User: What chemical problem does this site on an Actinomycetes nucleoside-diphosphate-sugar epimerase pose for a nanobody?
Target: MTAYGRTKAAGERLALAAGAVVLRPRAVYGHGDPHLLPRLRRVVRGGQALLPGPDVPLSLTAVENLADACLAATGWPSAAYNIADAEPYQRDRVVEAVCGVRVRHLPIPVATAAATMATALARVTRRPPVLTRYAVEQLTSAVILDIGRARAQGWAPRRTLADFLSEVH
Starting nanobody: EVQLVESGGGLVQPGGSLRLSCAASGYTSSYFMMGWYRQAPGKGREFVAAILWYGSTYYADSVKGRFTISRDNSKNTVYLQMNSLRAEDTAVYYCAAFGSLSINLAYWGQGTQVTVSS

Co-folded model of the target and the binder:
């Protein structure tokens, strides 16, 4: 667990102790998103995306699905609730749809070695590394959220990534 | 520290109009959503309207067509135009702000009273 992940988990425990509803979204995307979609575009080089390891499933969260949960949650019992789109997406299909390129796979040991070399090069050149071991780990880990607790409260995620992409293209 | 200050409440006759304002201050770079809830005496807090940073709006069925939410990002202020007011709209109206990085549900204002009576 990263330092960011540890700090976020500690804040959730404090909120639950105070009787709060805690919403746990993952990889929020939407109009004006400065982080998720631009980061995905950085994996494109030479008209294709080289991603480490085989395809993995990922939960993403449309900002509108999160907004619906925020509006409904004032009546929910105190607990932490995972918030995500109805179905997980395949990483490779997300990258292909967002970036408009084919995804090709790089074996994880090769990607890890490249990240190690990029880190060593960054130390010599005094520039940020172009690839880190953390980025390789993030791209190779399946992340699927169980949204059942929120659904039991009557919340339903109605927006999808396809809906979003059709509006911005 | 985030502070939300509501204004514009008052006494109005049925069929009249009011415009509520909510100014947000304090440290935060942005809220992905701001909105209004209301609470009548002896009742729970009820959702009224919300607006996303980029203009998408949400309304409770009971106020659709009568209330309009809008936002002035240069002033970090959200407005609720309330037309065709009815006695059942009488409540304390609360502003709420929702941050994308804060997962406590909302920051709340102190409320402004709206009273609709003949």
């Amino acid at each position: 667990m990263t330092a960011y992940g540890r700090t976020k988990a500690a804040g959730e425990r404090l909120a639950l102790a105070a009787g709060a509803v805690v919403l746990r979204p993952r990889a929020v995307y939407g109009h004006g998103d400065p982080h998720l979609l631009p980061r995905l575009r950085r994996v494109v080089r030479g008209g294709q995306a080289l991603l480490p390891g085989p395809d993995v499933p990922l939960s993403l969260t449309a900002v509108e699905n999160l907004a619906d949960a925020c509006l409904a949650a004032t009546g929910w019992p105190s607990a932490a609730y995972n918030i995500a789109d109805a179905e997980p997406y395949q990483r490779d299909r997300v990258v292909e749809a967002v970036c408009g390129v084919r995804v090709r796979h790089l074996p994880i040991p090769v990607a890890t070695a490249a990240a190690t070399m990029a880190t060593a090069l960054a130390r010599v050149t005094r520039r940020p590394p172009v690839l880190t071991r953390y980025a390789v780990e993030q791209l190779t880990s399946a992340v699927i959220l169980d949204i059942g607790r929120a659904r039991a409260q009557g919340w339903a995620p109605r927006r999808t990534l396809a809906d979003f992409l059709s509006e911005v293209h | 520290e985030v502070q939300l200050v509501e204004s514009g409440g008052g006494l109005v006759q049925p069929g009249g109009s009011l415009r509520l304002s909510c100014a947000a201050s304090g440290y935060t770079s942005s809220y992905f959503m701001m909105g209004w809830y209301r609470q009548a005496p002896g009742k729970g807090r009820e959702f009224v309207a919300a607006i996303l940073w980029y203009g998408s709006t949400y309304y409770a069925d009971s106020v659709k067509g009568r209330f309009t939410i809008s936002r002035d990002n240069s002033k970090n202020t959200v407005y609720l135009q309330m037309n065709s007011l009815r006695a059942e709209d009488t409540a304390v109206y609360y502003c709420a702000a929702f941050g994308s990085l804060s997962i406590n549900l909302a920051y709340w204002g102190q409320g402004t009273q709206v009273t609709v009576s003949s």

Expert: The binder must cover greasy helix and strand surfaces without stranding nearby charged and polar groups away from water. Numbering runs sequentially along each chain, without an antibody scheme. Every structure and binding effect here is computed, not measured.

User: Is the binder's Y54->Q variant, in CDR2, predicted to bind more strongly?

Expert: No, it appears comparable, so the starting design stays. Y54 rests against target H31, whereas glutamine only grazes target E64. The pose shifts, costing binder F32 and W108 their contacts with target C70 and T74, respectively.

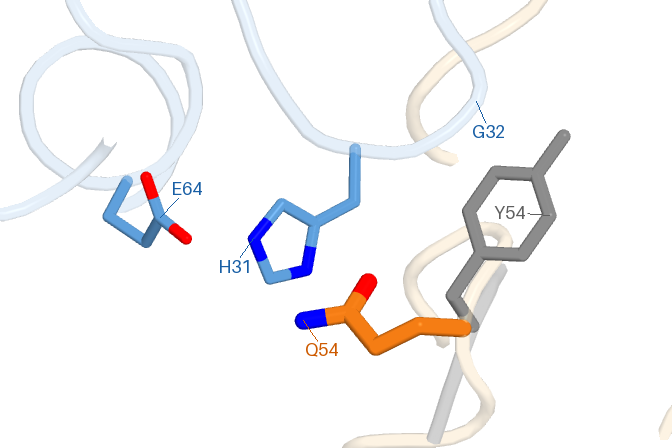
Y54->Q near target H31, G32 and E64, with the old side chain gray, the new one orange and target residues blue. Dashes in these pictures mark polar contacts in a single prediction; the description keeps to bonds found in a majority of the models.

User: If F32->Y, Y54->F and Y58->D went in together, would the complex be more or less stable?

Expert: Less stable, by prediction, with no reliable pose. Originally, binder F32 in CDR1 covers target V63, L66, A67 and C70, while Y54 meets target H31 and Y58 target L71. Adding a hydroxyl or charge beside greasy surfaces could be costly, but no single substitution can be blamed.

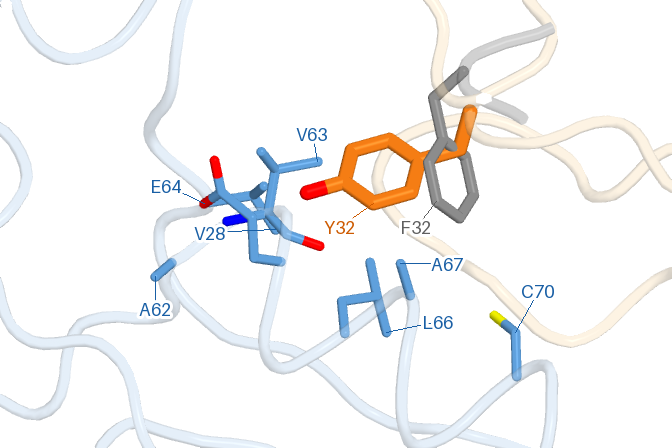
F32->Y overlaid on the earlier pose, near target V63, L66, A67 and C70.

User: Is F32->G alone an upgrade or a downgrade?

Expert: A predicted downgrade, with no dependable placement. Glycine has no side chain, so it presumably leaves that hydrophobic helix patch uncovered.

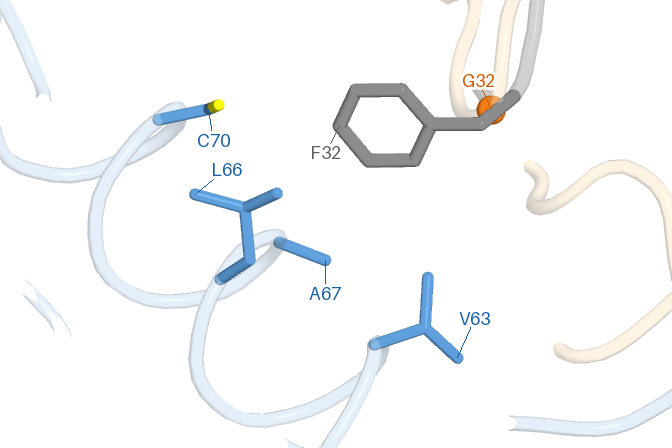
F32->G overlaid on the earlier pose, with target V63, L66, A67 and C70.

User: Tell me whether A50->R, in CDR2, leaves binding better or worse.

Expert: Worse, in the prediction, and the pose is uncertain. Binder A50 just brushes target L71, and a long, charged arginine may not fit there.

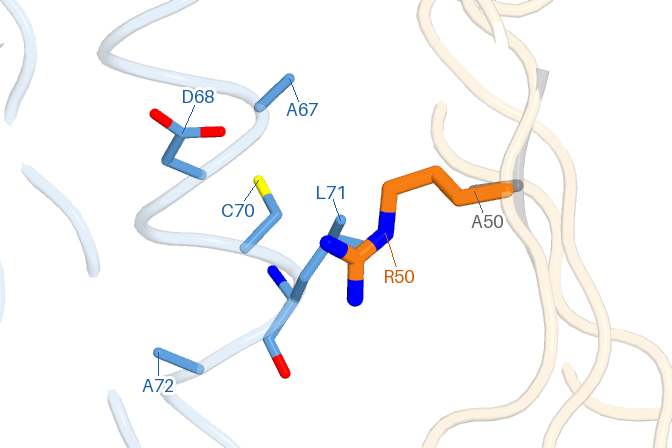
A50->R overlaid on the earlier pose, near target A67, D68 and L71.

User: Is I103->W, in CDR3, predicted to strengthen binding?

Expert: No, it appears to weaken it, leaving no trustworthy pose. Binder I103 lies against target strand residue L23, and their backbones share a hydrogen bond. Tryptophan's bulk might disturb that close approach.

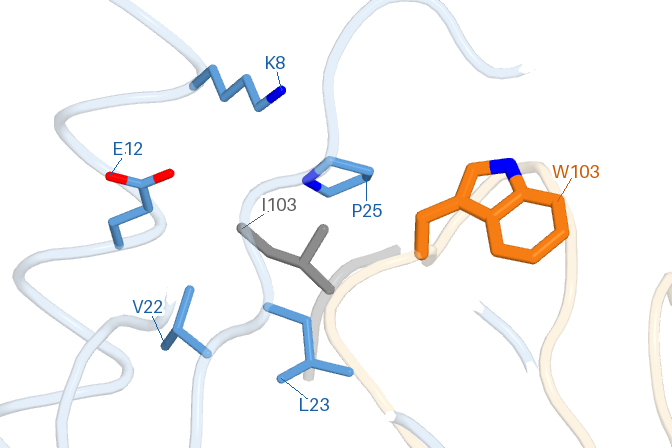
I103->W overlaid on the earlier pose, near target V22, L23 and P25.

User: Would F98->L, also in CDR3, make the complex more or less stable?

Expert: Less stable, as modelled, without a settled pose. Binder F98 presses on target C70. Leucine is still hydrophobic but may offer too little surface.

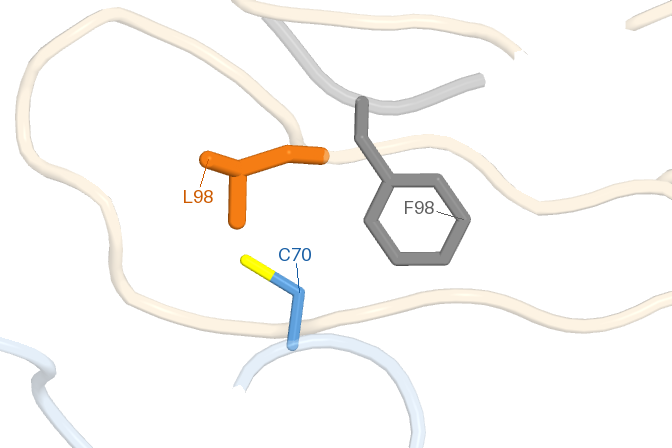
F98->L beside target C70.

User: Is Y54->L an upgrade or a downgrade?

Expert: A computed downgrade, with no convincing pose. Removing the ring beside target H31 doesn't explain it, since glutamine is tolerated at this position.

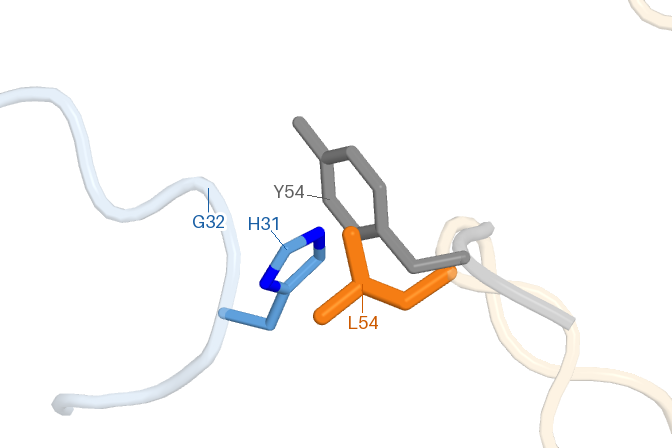
Y54->L overlaid on the earlier pose, with target H31 and G32.

User: Do Y58->D, F98->V and N104->T together leave binding better or worse?

Expert: Worse, by prediction, and the placement is unresolved. The binder gives up the rings against target L71 and C70, and changes a CDR3 asparagine that skims target A15 and V21. This round can't separate their effects, and the starting design remains the best design so far.

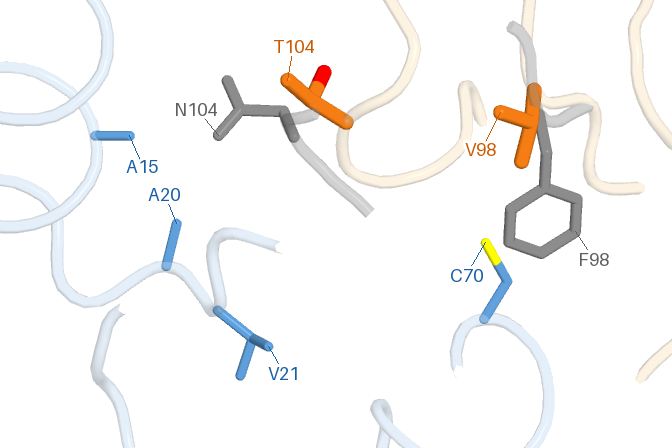
N104->T and F98->V overlaid on the earlier pose, with target A15, A20, V21 and C70.

User: Is the F98->W variant predicted to bind more strongly?

Expert: Yes, it appears to bind far more strongly, and it becomes the best design so far. Phenylalanine reaches target C70, while tryptophan spans both C70 and L71. Binder Y58 also gains target A67. Given the leucine result, a broad ring seems to suit this stretch of helix.

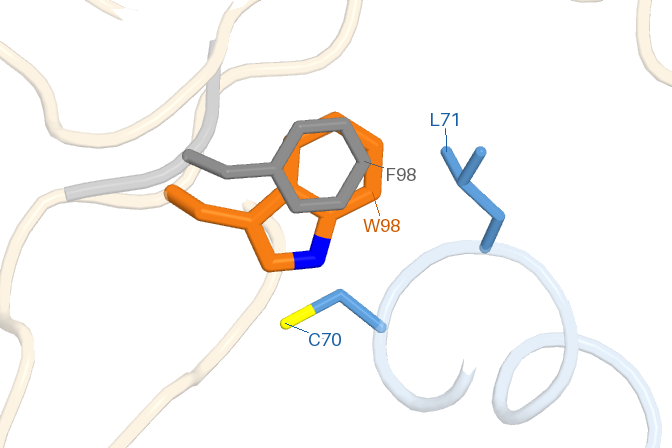
F98->W with target C70 and L71.

User: With Y31->I added in CDR1, would the complex be more or less stable?

Expert: Less stable, as computed, so it is dropped. Neither side chain touches the target consistently, suggesting an indirect effect. The pose shifts: binder L52 gains target V63, but binder M33 loses target L71 and binder W108 loses target T74.

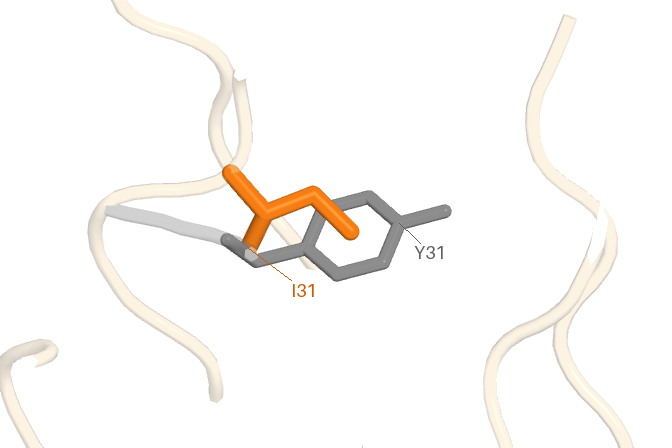
Y31->I, with the old binder overlaid on the new pose and no target residue close enough to draw.

User: Are W53->S, Y54->G and Y58->R together an upgrade or a downgrade?

Expert: A predicted upgrade, and all three CDR2 substitutions carry forward alongside W98. Beforehand, binder W53 and Y54 lean on target V63, with Y54 also touching target H31 and hydrogen-bonding to target E64. Their small replacements only graze H31. At binder position 58, arginine gives up tyrosine's contact with target A67, keeps L71 and forms a salt bridge with D68.

In the shifted pose, binder L52 settles against target V63, E64 and A67, while binder M33 loses target C70 and framework residues Y37 and W108 leave target T74. Charge pairing and a less bulky loop may both help, but neither is tested alone.

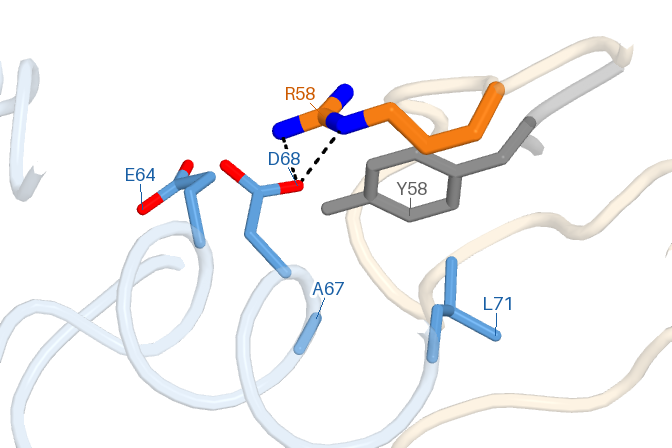
Y58->R with target E64, A67, D68 and L71.

User: Does F32->L leave binding better or worse than the best design so far?

Expert: Neither; predicted binding looks about equal, so F32 stays. Leucine keeps phenylalanine's contacts with target V63, L66 and A67, suggesting that hydrophobic bulk matters more here than aromaticity. The pose moves, and binder S53 gains a hydrogen bond to target H31's backbone.

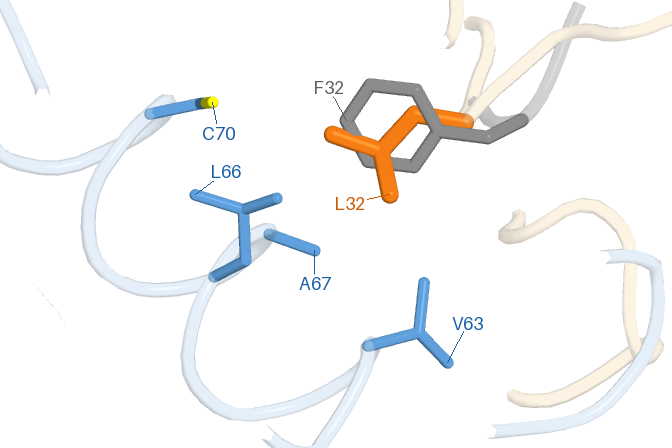
F32->L with target V63, L66, A67 and C70.

User: Is G99->S, in CDR3, predicted to strengthen binding?

Expert: No, it appears comparable, and G99 stays. Neither residue makes lasting contact with the target. Binder S53 and G54 gain hydrogen bonds to target H31, without a clear predicted benefit.

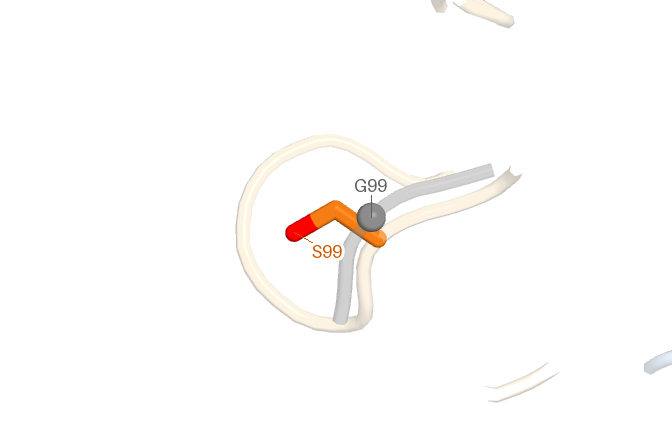
G99->S, with no target residue close enough to draw.

User: If S100->F went into CDR3, would the complex be more or less stable?

Expert: More stable, by prediction, making this the best design so far. Serine has no consistent contact, whereas phenylalanine nestles against target loop residues V28, G32, D33 and P34, plus helix residue V63. Binder S53 also gains hydrogen bonds to target H31. The ring probably fills unused space between loop and helix.

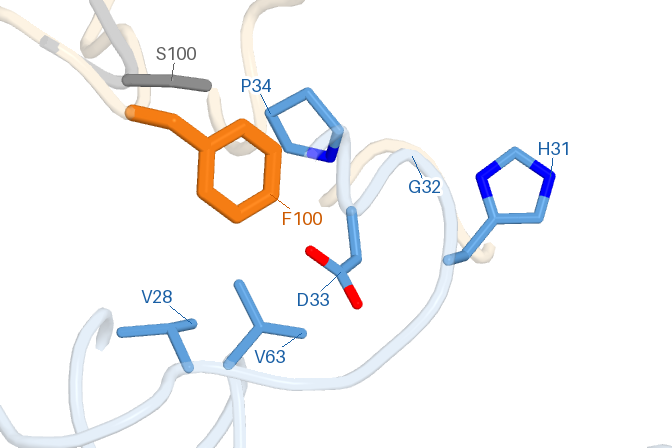
S100->F with target V28, H31, G32, D33, P34 and V63.

User: Is F32->S an upgrade or a downgrade?

Expert: A predicted downgrade, so it is discarded. Of phenylalanine's target partners V63, L66, A67 and C70, serine keeps only V63. As the pose shifts, binder S53 loses some hydrogen bonding to target H31, and binder F100 loses target V28. Like glycine, serine seems too small to cover the patch.

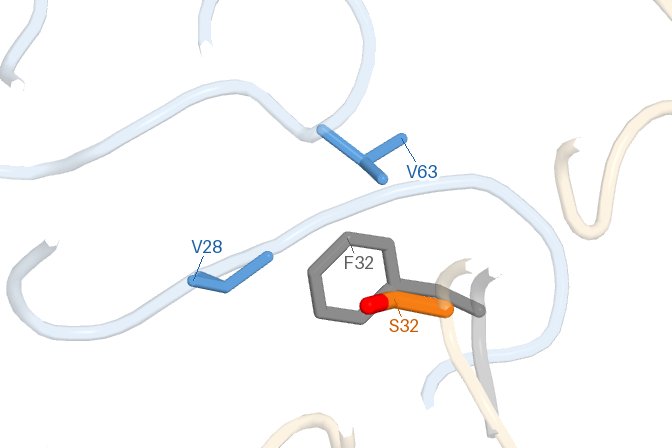
F32->S, with the old binder overlaid on the new pose, near target V28 and V63.

User: Which design is best overall?

Expert: The one combining W53->S, Y54->G, Y58->R, F98->W and S100->F. It is predicted to bind far better than the start, with a confidently modelled interface.
Final sequence: EVQLVESGGGLVQPGGSLRLSCAASGYTSSYFMMGWYRQAPGKGREFVAAILSGGSTRYADSVKGRFTISRDNSKNTVYLQMNSLRAEDTAVYYCAAWGFLSINLAYWGQGTQVTVSS

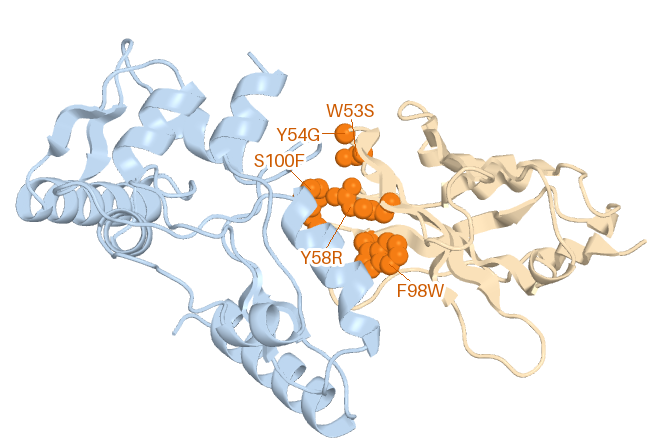
The final complex, with the target pale blue, the binder pale orange and side chains that differ from the start as orange spheres.

User: What does this target want from a binder?

Expert: The predictions favor hydrophobic coverage of the target helix from V63 to L71: phenylalanine or leucine at binder position 32 and tryptophan at 98, supported by M33, F47, A50 and L52. They also favor phenylalanine at binder position 100, against the target's V28 to P34 loop.

Around that core, binder R58 pairs with target D68, and S53, beside G54, hydrogen-bonds to target H31, though those three are supported only as a set. Binder I103 finishes against target P25 and L66, while binder N104 hydrogen-bonds to target L23's backbone.

The predictions argue against tiny residues at binder position 32, leucine at 54 or 98, arginine at 50, tryptophan at 103 and isoleucine at 31. Aspartate at 58 is suspect given nearby target D68, but appears only alongside other substitutions.